# Reading an antibody interface on a NifU-like protein

The most distinctive residue of this site is a cysteine, one of a pair with two residues between them, where a helix gives way to a loop. It belongs to a NifU-like protein from Actinomycetes, a relative of the proteins that help build iron-sulfur clusters. The binder is an antibody Fv, with a heavy chain (HC) and a light chain (LC). Nothing here was measured at the bench: the structures and the effects of every mutation are computed.

Target sequence: MTEPEKIEQFRRTLAQDGYHLAVAESPGSVVVTITADPESCNDCLAPKAVLRGMLAPALGVPPEDIELRYPGEAGEDTEGKNT

Starting binder, HC then LC: VH: QVQLQESGPGLVKPSETLSLTCTVSGGSINLGIYLWGWIRQPPGKGLEWIGSIRYDGTTYYNPSLKSRVTISVDTSKNQFSLKMNSMTAADTAVYYCARQAYDLDEDGDDLLPSAADYWGQGTLVTVSS VL: QSALTQPPSVSGAPGQRVAISCTGSSANIGGGRKVHWYQQLPRTAPKLLIYGNSNRLSGVPDRFSGSQSGTSASLVITGLQPEDEADYFCQSWDSSLRAAVFGTGTKVTVL

This is the structural model for those sequences.
Amino acid sequence: MTEPEKIEQFRRTLAQDGYHLAVAESPGSVVVTITADPESCNDCLAPKAVLRGMLAPALGVPPEDIELRYPGEAGEDTEGKNT
Amino acid sequence: QVQLQESGPGLVKPSETLSLTCTVSGGSINLGIYLWGWIRQPPGKGLEWIGSIRYDGTTYYNPSLKSRVTISVDTSKNQFSLKMNSMTAADTAVYYCARQAYDLDEDGDDLLPSAADYWGQGTLVTVSS
Amino acid sequence: QSALTQPPSVSGAPGQRVAISCTGSSANIGGGRKVHWYQQLPRTAPKLLIYGNSNRLSGVPDRFSGSQSGTSASLVITGLQPEDEADYFCQSWDSSLRAAVFGTGTKVTVL
């Protein structure tokens, strides 16, 4: 299985678990954002170090080059300044 | 927080079958991104991976133990279990259940059980005649 | 004959540096398989410290670091503290055994 096929396998697995993987690539870094369905378990994702380690071979980068964003970190209080 | 707890008898007679259950709380066993594993440690010695199971029933066994090990999962109870036949004194150990990450093999067709990020407290199983 | 071999013990005074080797083969570490490290305090379950050679889990002090080279890996503890006295195990996948394998274990003693 090629690297693109491996990342799609992880994407499909996470989607079945109620989590949605979004990957944004740039030179020398990768941002991986995970969003959750409303009913998903907030504490069921692995520690970030573990998930970065699982994804790194599939993304073709070292784990330290992955910025991993978990549900709730990305979102509720955006740069829109809702005061 | 995910918690794992082993339950089962602490004493098994030689040649009999060990039966252990791991109960998962604070999270769901029904997640494809994890494997659920059994690892043992003889007193004063190192760790041995026994096997792992995915929520859908797919199993991965240490080939050195495979002939006498059965791992099963009951997602409705948030539990997974170990049966090990033909117990001997060499099987006396602390038995841990654990949640494991995995890697994909080079072909992507199989899962390679990897690090365990959550462990049960362990249960001592003594095989005594 | 273990697939991953560690020294049985290492020791250091508080504040010193200790290193724990994990020696494997081409069937495991030398074949590109990642190495994970665990700390086991007396009468407790192992605790994952480092995933994938060098990635510390959250809450693990930065005085713990891991590395891999060739067929071996190393866990280094700098600024050794009394609470670091424990057993330490490496883990990897072994393609010949078709199994996750753990190292023989190292007792760290703080003098």

Numbers run sequentially along each chain as shown, not by an antibody numbering scheme. HC and LC mark binder residues; a residue without a prefix belongs to the target.

## The starting surface

The cysteine is Cys44. Around it the site is mostly greasy: Phe10, Leu14 and Met54 on helices, Ala46 and Pro47 in the loop, and Ala49 and Val50 just beyond. Charge sits at the margins, with Lys6, Asp17 and Asp43. In the starting model, CDR-H1 covers Asp17, Cys44 and the greasy helix faces, CDR-H3 reaches Phe10 and Met54, and CDR-L2 lies over Pro47, Ala49 and Pro63.

## CDR-L1 and the cysteine loop

Round 1. Mutant LC Lys34Gln; target binding is predicted to be enhanced, by a large margin. LC Lys34, in CDR-L1, makes no steady contact with the target. LC Gln34 places a side-chain hydrogen bond on the backbone of Gly53, which probably accounts for part of the gain. Elsewhere, HC Tyr102 now packs against Phe10, while HC Tyr34 loses its packing on Cys44. The mutation is kept and becomes the baseline.

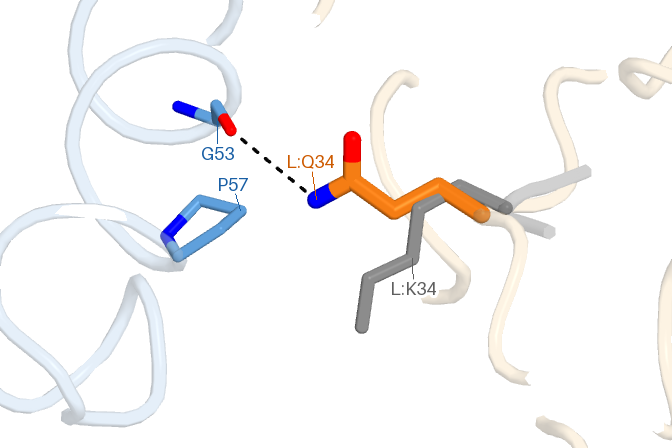
LC Lys34Gln near Gly53 and Pro57, with the old side chain in gray, the new one in orange and target residues in blue. In every panel, a dashed line is a polar contact in that particular model; the text follows the consensus of the predictions, so the two can differ.

Round 2. Entry for HC Ile33Tyr; relative to the baseline, predicted binding deteriorates. HC Ile33, in CDR-H1, nestles among Phe10, Thr13, Leu14 and Met54, and its backbone hydrogen-bonds to Asp17. Tyrosine keeps the backbone bond and adds side-chain hydrogen bonds to the backbone of Cys44, Leu45 and Ala46. It packs on Leu14, Tyr19 and Leu45, but gives up Phe10, Thr13 and Met54. The likely reading is that a larger, more polar side chain is a poor exchange for that greasy contact. The baseline is unchanged.

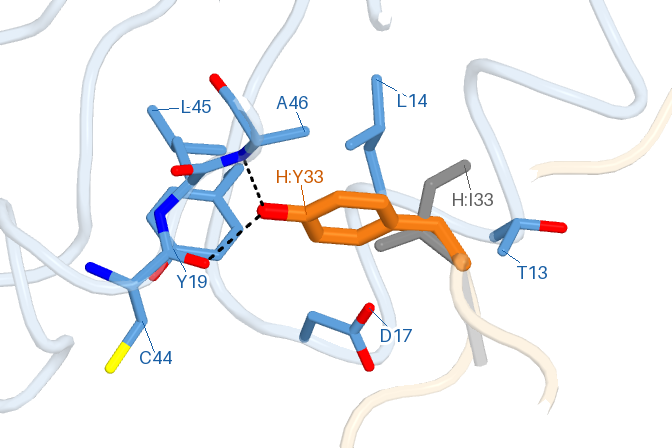
HC Ile33Tyr beside Thr13, Leu14, Asp17, Tyr19, Cys44, Leu45 and Ala46.

Round 3. Against the target, the HC Arg99Glu variant is predicted to perform worse than the baseline. HC Arg99, at the start of CDR-H3, only grazes Cys44, Ala46 and Pro47; HC Glu99 has no steady contact at all. The mutation also reverses the charge, which may be unwelcome with acidic Asp43 next to Cys44 in the sequence. The arginine stays.

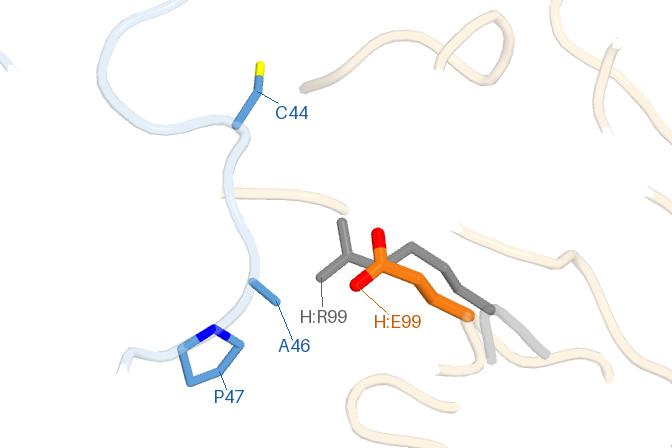
HC Arg99Glu near Cys44, Ala46 and Pro47.

## CDR-L2 and the aromatic of CDR-H3

Round 4. The thing to know about LC Leu57Val is that it is predicted to weaken the interaction with the target, and strongly. LC Leu57, in CDR-L2, packs on Ala49 and Val50. With valine the model no longer settles on a reliable placement, so there are no new contacts to compare. Valine is smaller and may fill the space less well, but that is only a guess. The leucine stays.

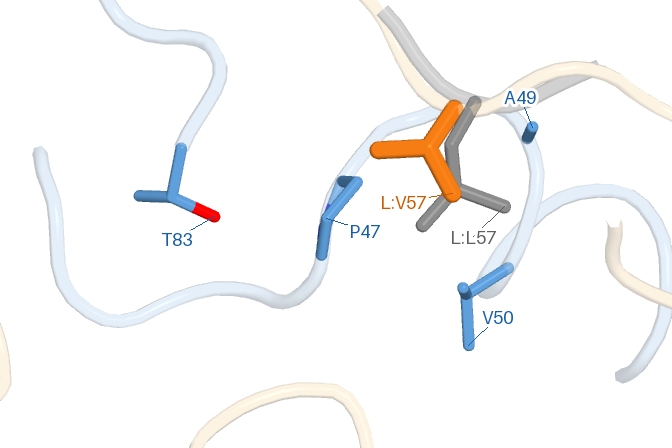
LC Leu57Val near Pro47, Ala49, Val50 and Thr83.

Round 5. Mutant HC Tyr102Leu; target binding is predicted to be much diminished. HC Tyr102, in CDR-H3, packs on Phe10 and Met54, and HC Leu102 still touches both. What disappears is the neighboring contact between HC Ile33 and Phe10. Leucine is greasy but has no aromatic ring, and the ring may be what matters here. The baseline keeps its tyrosine.

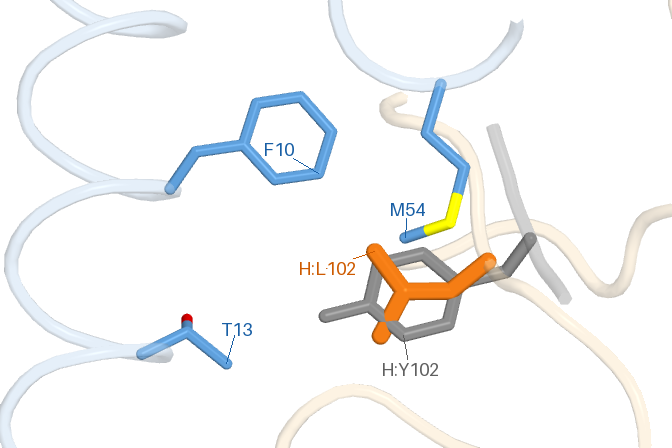
HC Tyr102Leu against Phe10, Thr13 and Met54.

Round 6. Entry for HC Tyr102Phe; relative to the baseline, predicted binding deteriorates. Here the ring remains and only the hydroxyl goes. HC Phe102 packs on Phe10 and Met54 just as tyrosine does. Across the interface, LC Asn55 gains a side-chain hydrogen bond to the backbone of Ala49 and loses its packing on Pro63. The hydroxyl makes no hydrogen bond to the target in the model, so the contacts do not explain the loss. The tyrosine stays again.

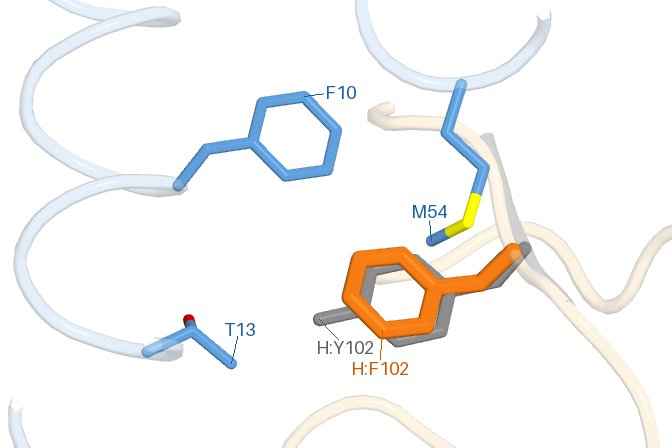
HC Tyr102Phe against Phe10, Thr13 and Met54.

## CDR-H1 at Asp17, CDR-H3 at Phe10

Round 7. Against the target, the HC Gly32Asp variant is predicted to perform worse than the baseline. HC Gly32, in CDR-H1, offers only its backbone, which hydrogen-bonds to Asp17. HC Asp32 keeps that bond and adds packing on Thr13 and Gln16, yet it also brings a second negative charge close to Asp17. Repulsion between the two probably contributes to the loss. The glycine stays.

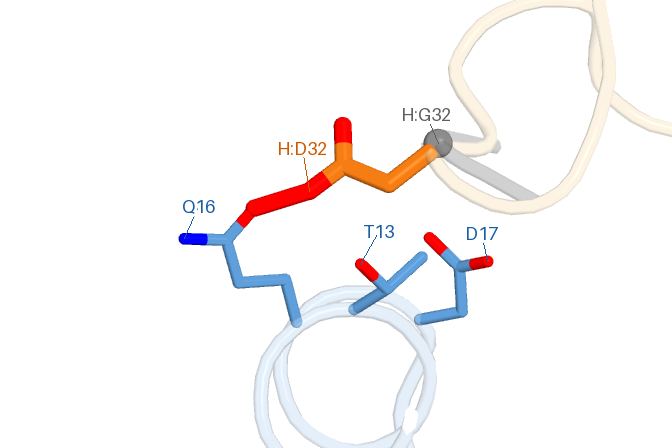
HC Gly32Asp beside Thr13, Gln16 and Asp17.

Round 8. The thing to know about HC Ile33Asp/Tyr102Arg is that it is predicted to weaken the interaction with the target, by a large margin. The baseline residues together cover Phe10, Thr13, Leu14 and Met54. For the double mutant the model finds no dependable placement, so its contacts cannot be read. Putting charges where greasy contacts were is a plausible cause, but the pair arrives together and neither change can be blamed alone. Neither is carried forward.

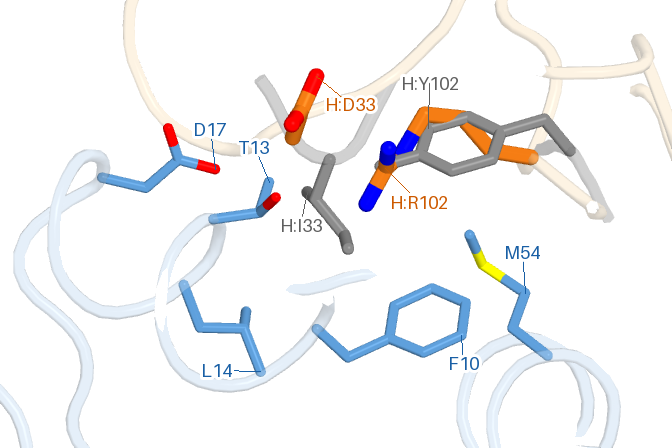
HC Ile33Asp/Tyr102Arg laid onto the earlier design's pose, with Phe10, Thr13, Leu14, Asp17 and Met54.

Round 9. Mutant HC Tyr102His; target binding is predicted to be much diminished. HC His102 still packs on Met54 but lets go of Phe10. Its neighbors slacken too: HC Ile33 loses Thr13, and HC Leu104 loses Phe10. Histidine is aromatic, but its ring is smaller and more polar than tyrosine's, which may suit this greasy patch poorly. The baseline does not move.

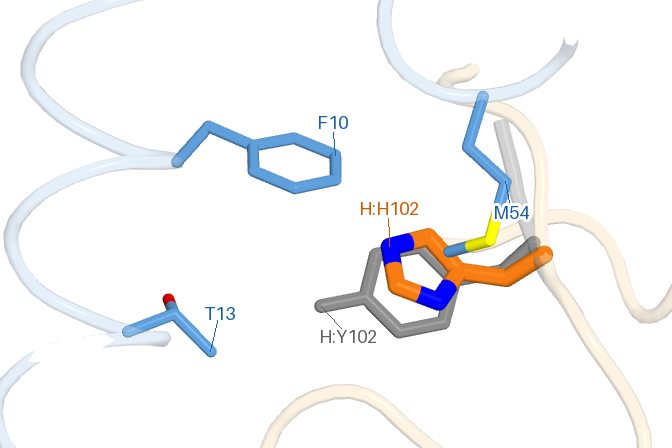
HC Tyr102His against Phe10, Thr13 and Met54.

Round 10. Entry for HC Gly32Ser; relative to the baseline, predicted binding deteriorates. On paper the contacts grow: HC Ser32 hydrogen-bonds to Gln16 and Asp17, packs on Gln16, and keeps the backbone bond to Asp17. HC Leu31 and HC Tyr34 also pack on Cys44, and LC Asn55 hydrogen-bonds to the backbone of Ala49. The one listed loss is HC Ile33 on Phe10. Serine is uncharged, so repulsion cannot be the whole story at this position; perhaps any added side chain has a cost. The glycine stays.

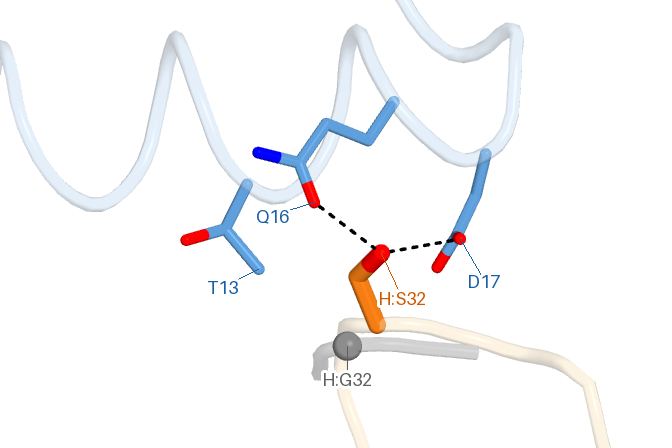
HC Gly32Ser beside Thr13, Gln16 and Asp17.

Round 11. Against the target, the HC Leu104Asn/Asp105Thr variant is predicted to perform far worse than the baseline. HC Leu104, in CDR-H3, packs on Lys6, Gln9 and Phe10; HC Asn104 makes only slight contact with Gln9 and Phe10. HC Asp105 lightly touches Lys6, and HC Thr105 does not. HC Ile33 also loses Phe10 and Met54, and HC Tyr102 loses Phe10. Swapping a greasy side chain for a polar one probably hurts, though the two mutations cannot be separated here. Both are dropped.

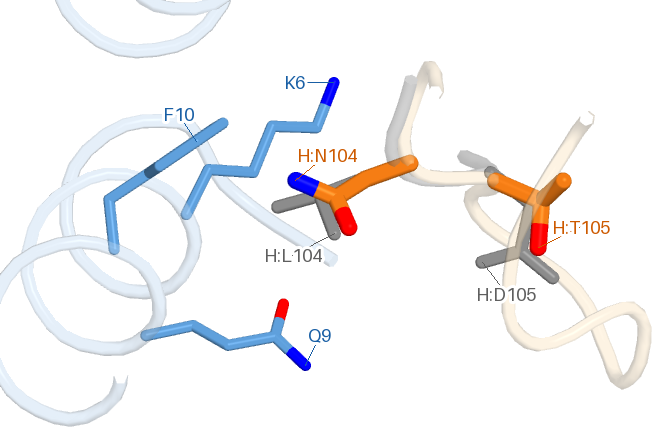
HC Leu104Asn/Asp105Thr near Lys6, Gln9 and Phe10.

## CDR-L2 at Pro63, and CDR-H3 once more

Round 12. The thing to know about LC Asn55Leu is that it is predicted to strengthen the interaction with the target. LC Asn55, in CDR-L2, packs on Ala49 and Pro63. LC Leu55 holds both and adds Arg52. A greasy side chain likely suits Ala49 and Pro63 better than a polar amide. The mutation joins LC Gln34 in the baseline.

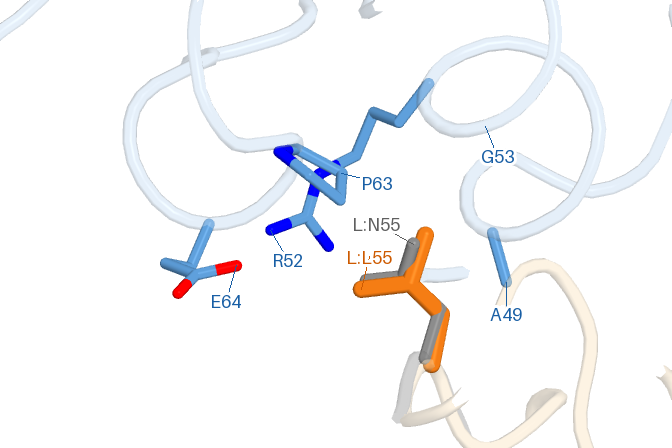
LC Asn55Leu near Ala49, Arg52, Gly53, Pro63 and Glu64.

Round 13. Mutant HC Tyr102Phe, now on the new baseline; target binding is predicted to be diminished. As before, the ring keeps Phe10 and Met54. This time the listed loss is a backbone-to-backbone hydrogen bond between HC Glu106 and Met1. The direct contacts still do not show why the hydroxyl should matter, but the verdict repeats on a second background. The tyrosine stays.

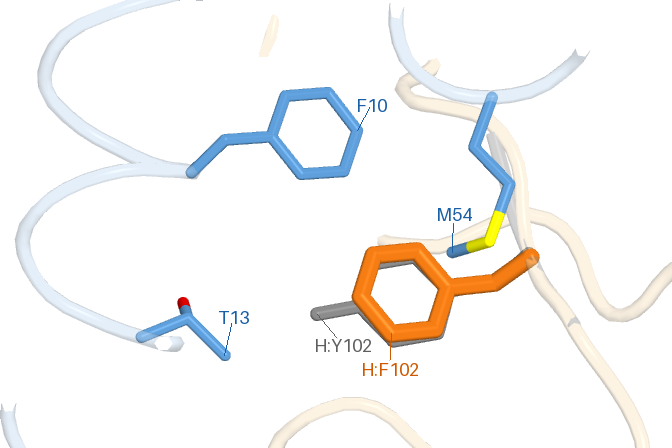
HC Tyr102Phe on the updated baseline, against Phe10, Thr13 and Met54.

Round 14. Entry for HC Leu104Tyr; relative to the baseline, predicted binding deteriorates sharply. HC Tyr104 keeps Gln9 and Phe10 but loses Lys6. HC Asp117 and LC Leu57 gain packing on Pro47, while HC Ile33 loses Met54, HC Tyr102 loses Phe10, and HC Glu106 loses its backbone bond with Met1. Tyrosine is bulkier than leucine and may crowd its neighbors. The leucine stays.

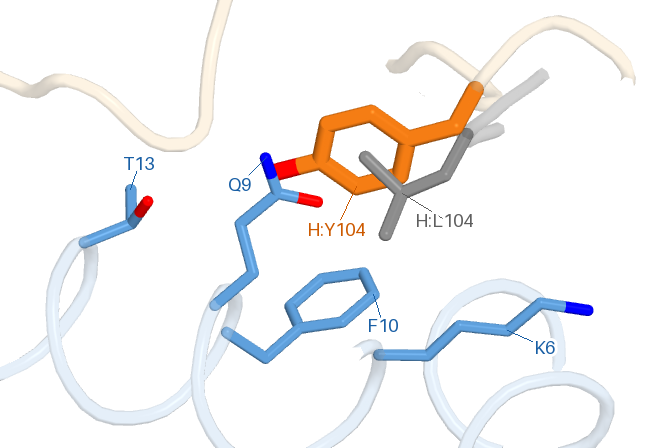
HC Leu104Tyr near Lys6, Gln9, Phe10 and Thr13.

## CDR-H1 between Phe10 and Ala46

Round 15. Against the target, the HC Ile33Met/Tyr34Phe variant is predicted to perform better than the baseline. HC Met33 keeps everything isoleucine had: Phe10, Thr13, Leu14, Met54 and the backbone bond to Asp17. HC Tyr34 packs on Ala46 and hydrogen-bonds to the backbone of Cys44 and Ala46; HC Phe34 keeps only the packing. Elsewhere, the backbone of HC Gln1 bonds to Asp43, the side chain of HC Arg99 bonds to the backbone of Asp43, and the backbone of HC Glu106 trades Met1 for Lys6. These new bonds may offset those lost, but the gain belongs to the pair, not to either mutation. Both enter the baseline.

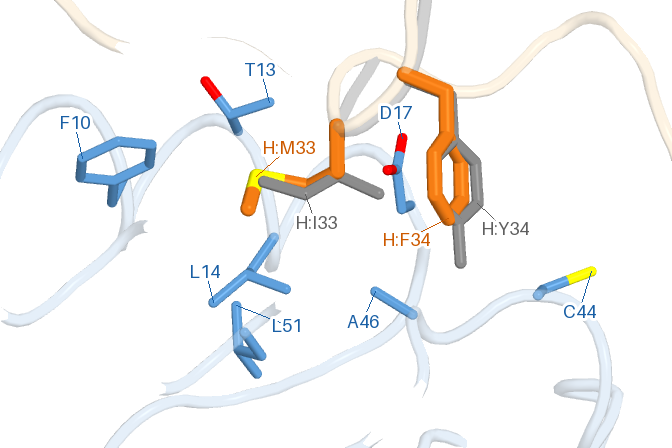
HC Ile33Met/Tyr34Phe among Phe10, Thr13, Leu14, Asp17, Cys44, Ala46 and Leu51.

Round 16. The thing to know about HC Gly32Asn is that it is predicted to weaken the interaction with the target. HC Asn32 packs on Gln16 and Asp17, adds a side-chain hydrogen bond to Asp17, and keeps the backbone one. HC Glu106 regains Met1 but loses Lys6, LC Ser54 hydrogen-bonds to Glu64, and HC Leu31 no longer packs on Asp17. Asparagine is neutral, so again charge is not the explanation, and the extra contacts do not account for the result. The glycine stays.

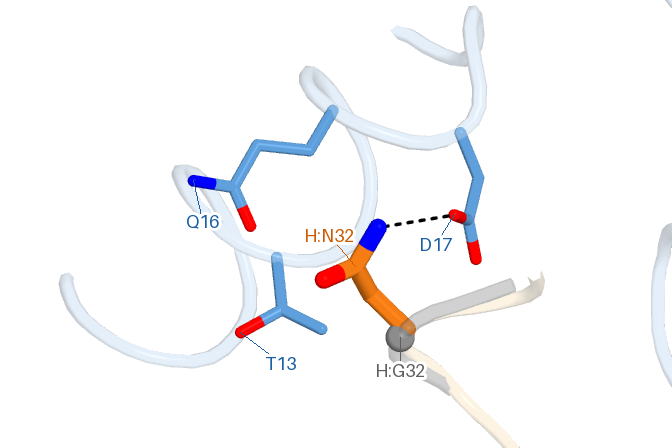
HC Gly32Asn beside Thr13, Gln16 and Asp17.

## The final complex

The best design overall is the baseline left by round 15. It carries LC Lys34Gln, LC Asn55Leu and HC Ile33Met/Tyr34Phe, and its predicted binding is far better than the starting design's.

Final binder, HC then LC: VH: QVQLQESGPGLVKPSETLSLTCTVSGGSINLGMFLWGWIRQPPGKGLEWIGSIRYDGTTYYNPSLKSRVTISVDTSKNQFSLKMNSMTAADTAVYYCARQAYDLDEDGDDLLPSAADYWGQGTLVTVSS VL: QSALTQPPSVSGAPGQRVAISCTGSSANIGGGRQVHWYQQLPRTAPKLLIYGNSLRLSGVPDRFSGSQSGTSASLVITGLQPEDEADYFCQSWDSSLRAAVFGTGTKVTVL

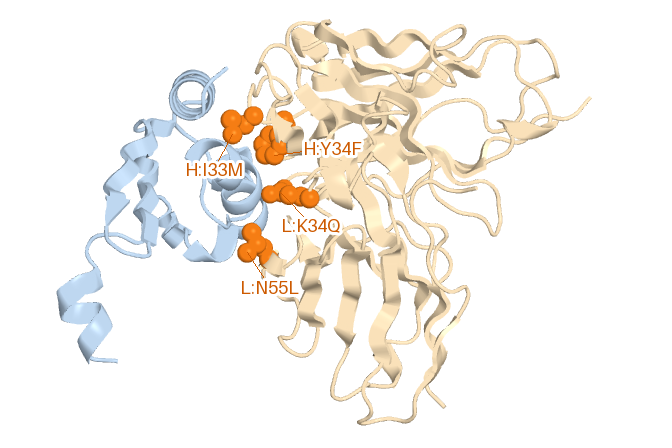
The whole final complex, with the target in pale blue, the binder in pale orange and the side chains that differ from the start as orange spheres.

## What this target wants from a binder

The predictions favor a greasy core framed by a few well-placed polar contacts. Facing Phe10, Leu14 and Met54, HC position 33 does well with isoleucine or methionine; tyrosine scores worse, and aspartate does far worse in a pair that leaves its own share unclear. HC 102 favors tyrosine over phenylalanine, leucine and histidine, though the value of its hydroxyl remains unexplained. HC 104 favors leucine: tyrosine does much worse alone, and asparagine does so alongside a second change.

On the light chain, leucine is favored at 55, over Ala49 and Pro63, and at 57, where valine does much worse. Glutamine at 34 suits the exposed backbone of Gly53. Phenylalanine at HC 34 is acceptable beside Ala46, but it has been seen only together with methionine at 33.

Beside Asp17, HC 32 is best left as glycine: aspartate, serine and asparagine all lower predicted binding, even while adding contacts. At HC 99, near Asp43, arginine is favored over glutamate. The things to avoid, then, are acidic side chains near the target's own acids, polar replacements in the greasy core, and the assumption that more contacts must mean stronger predicted binding.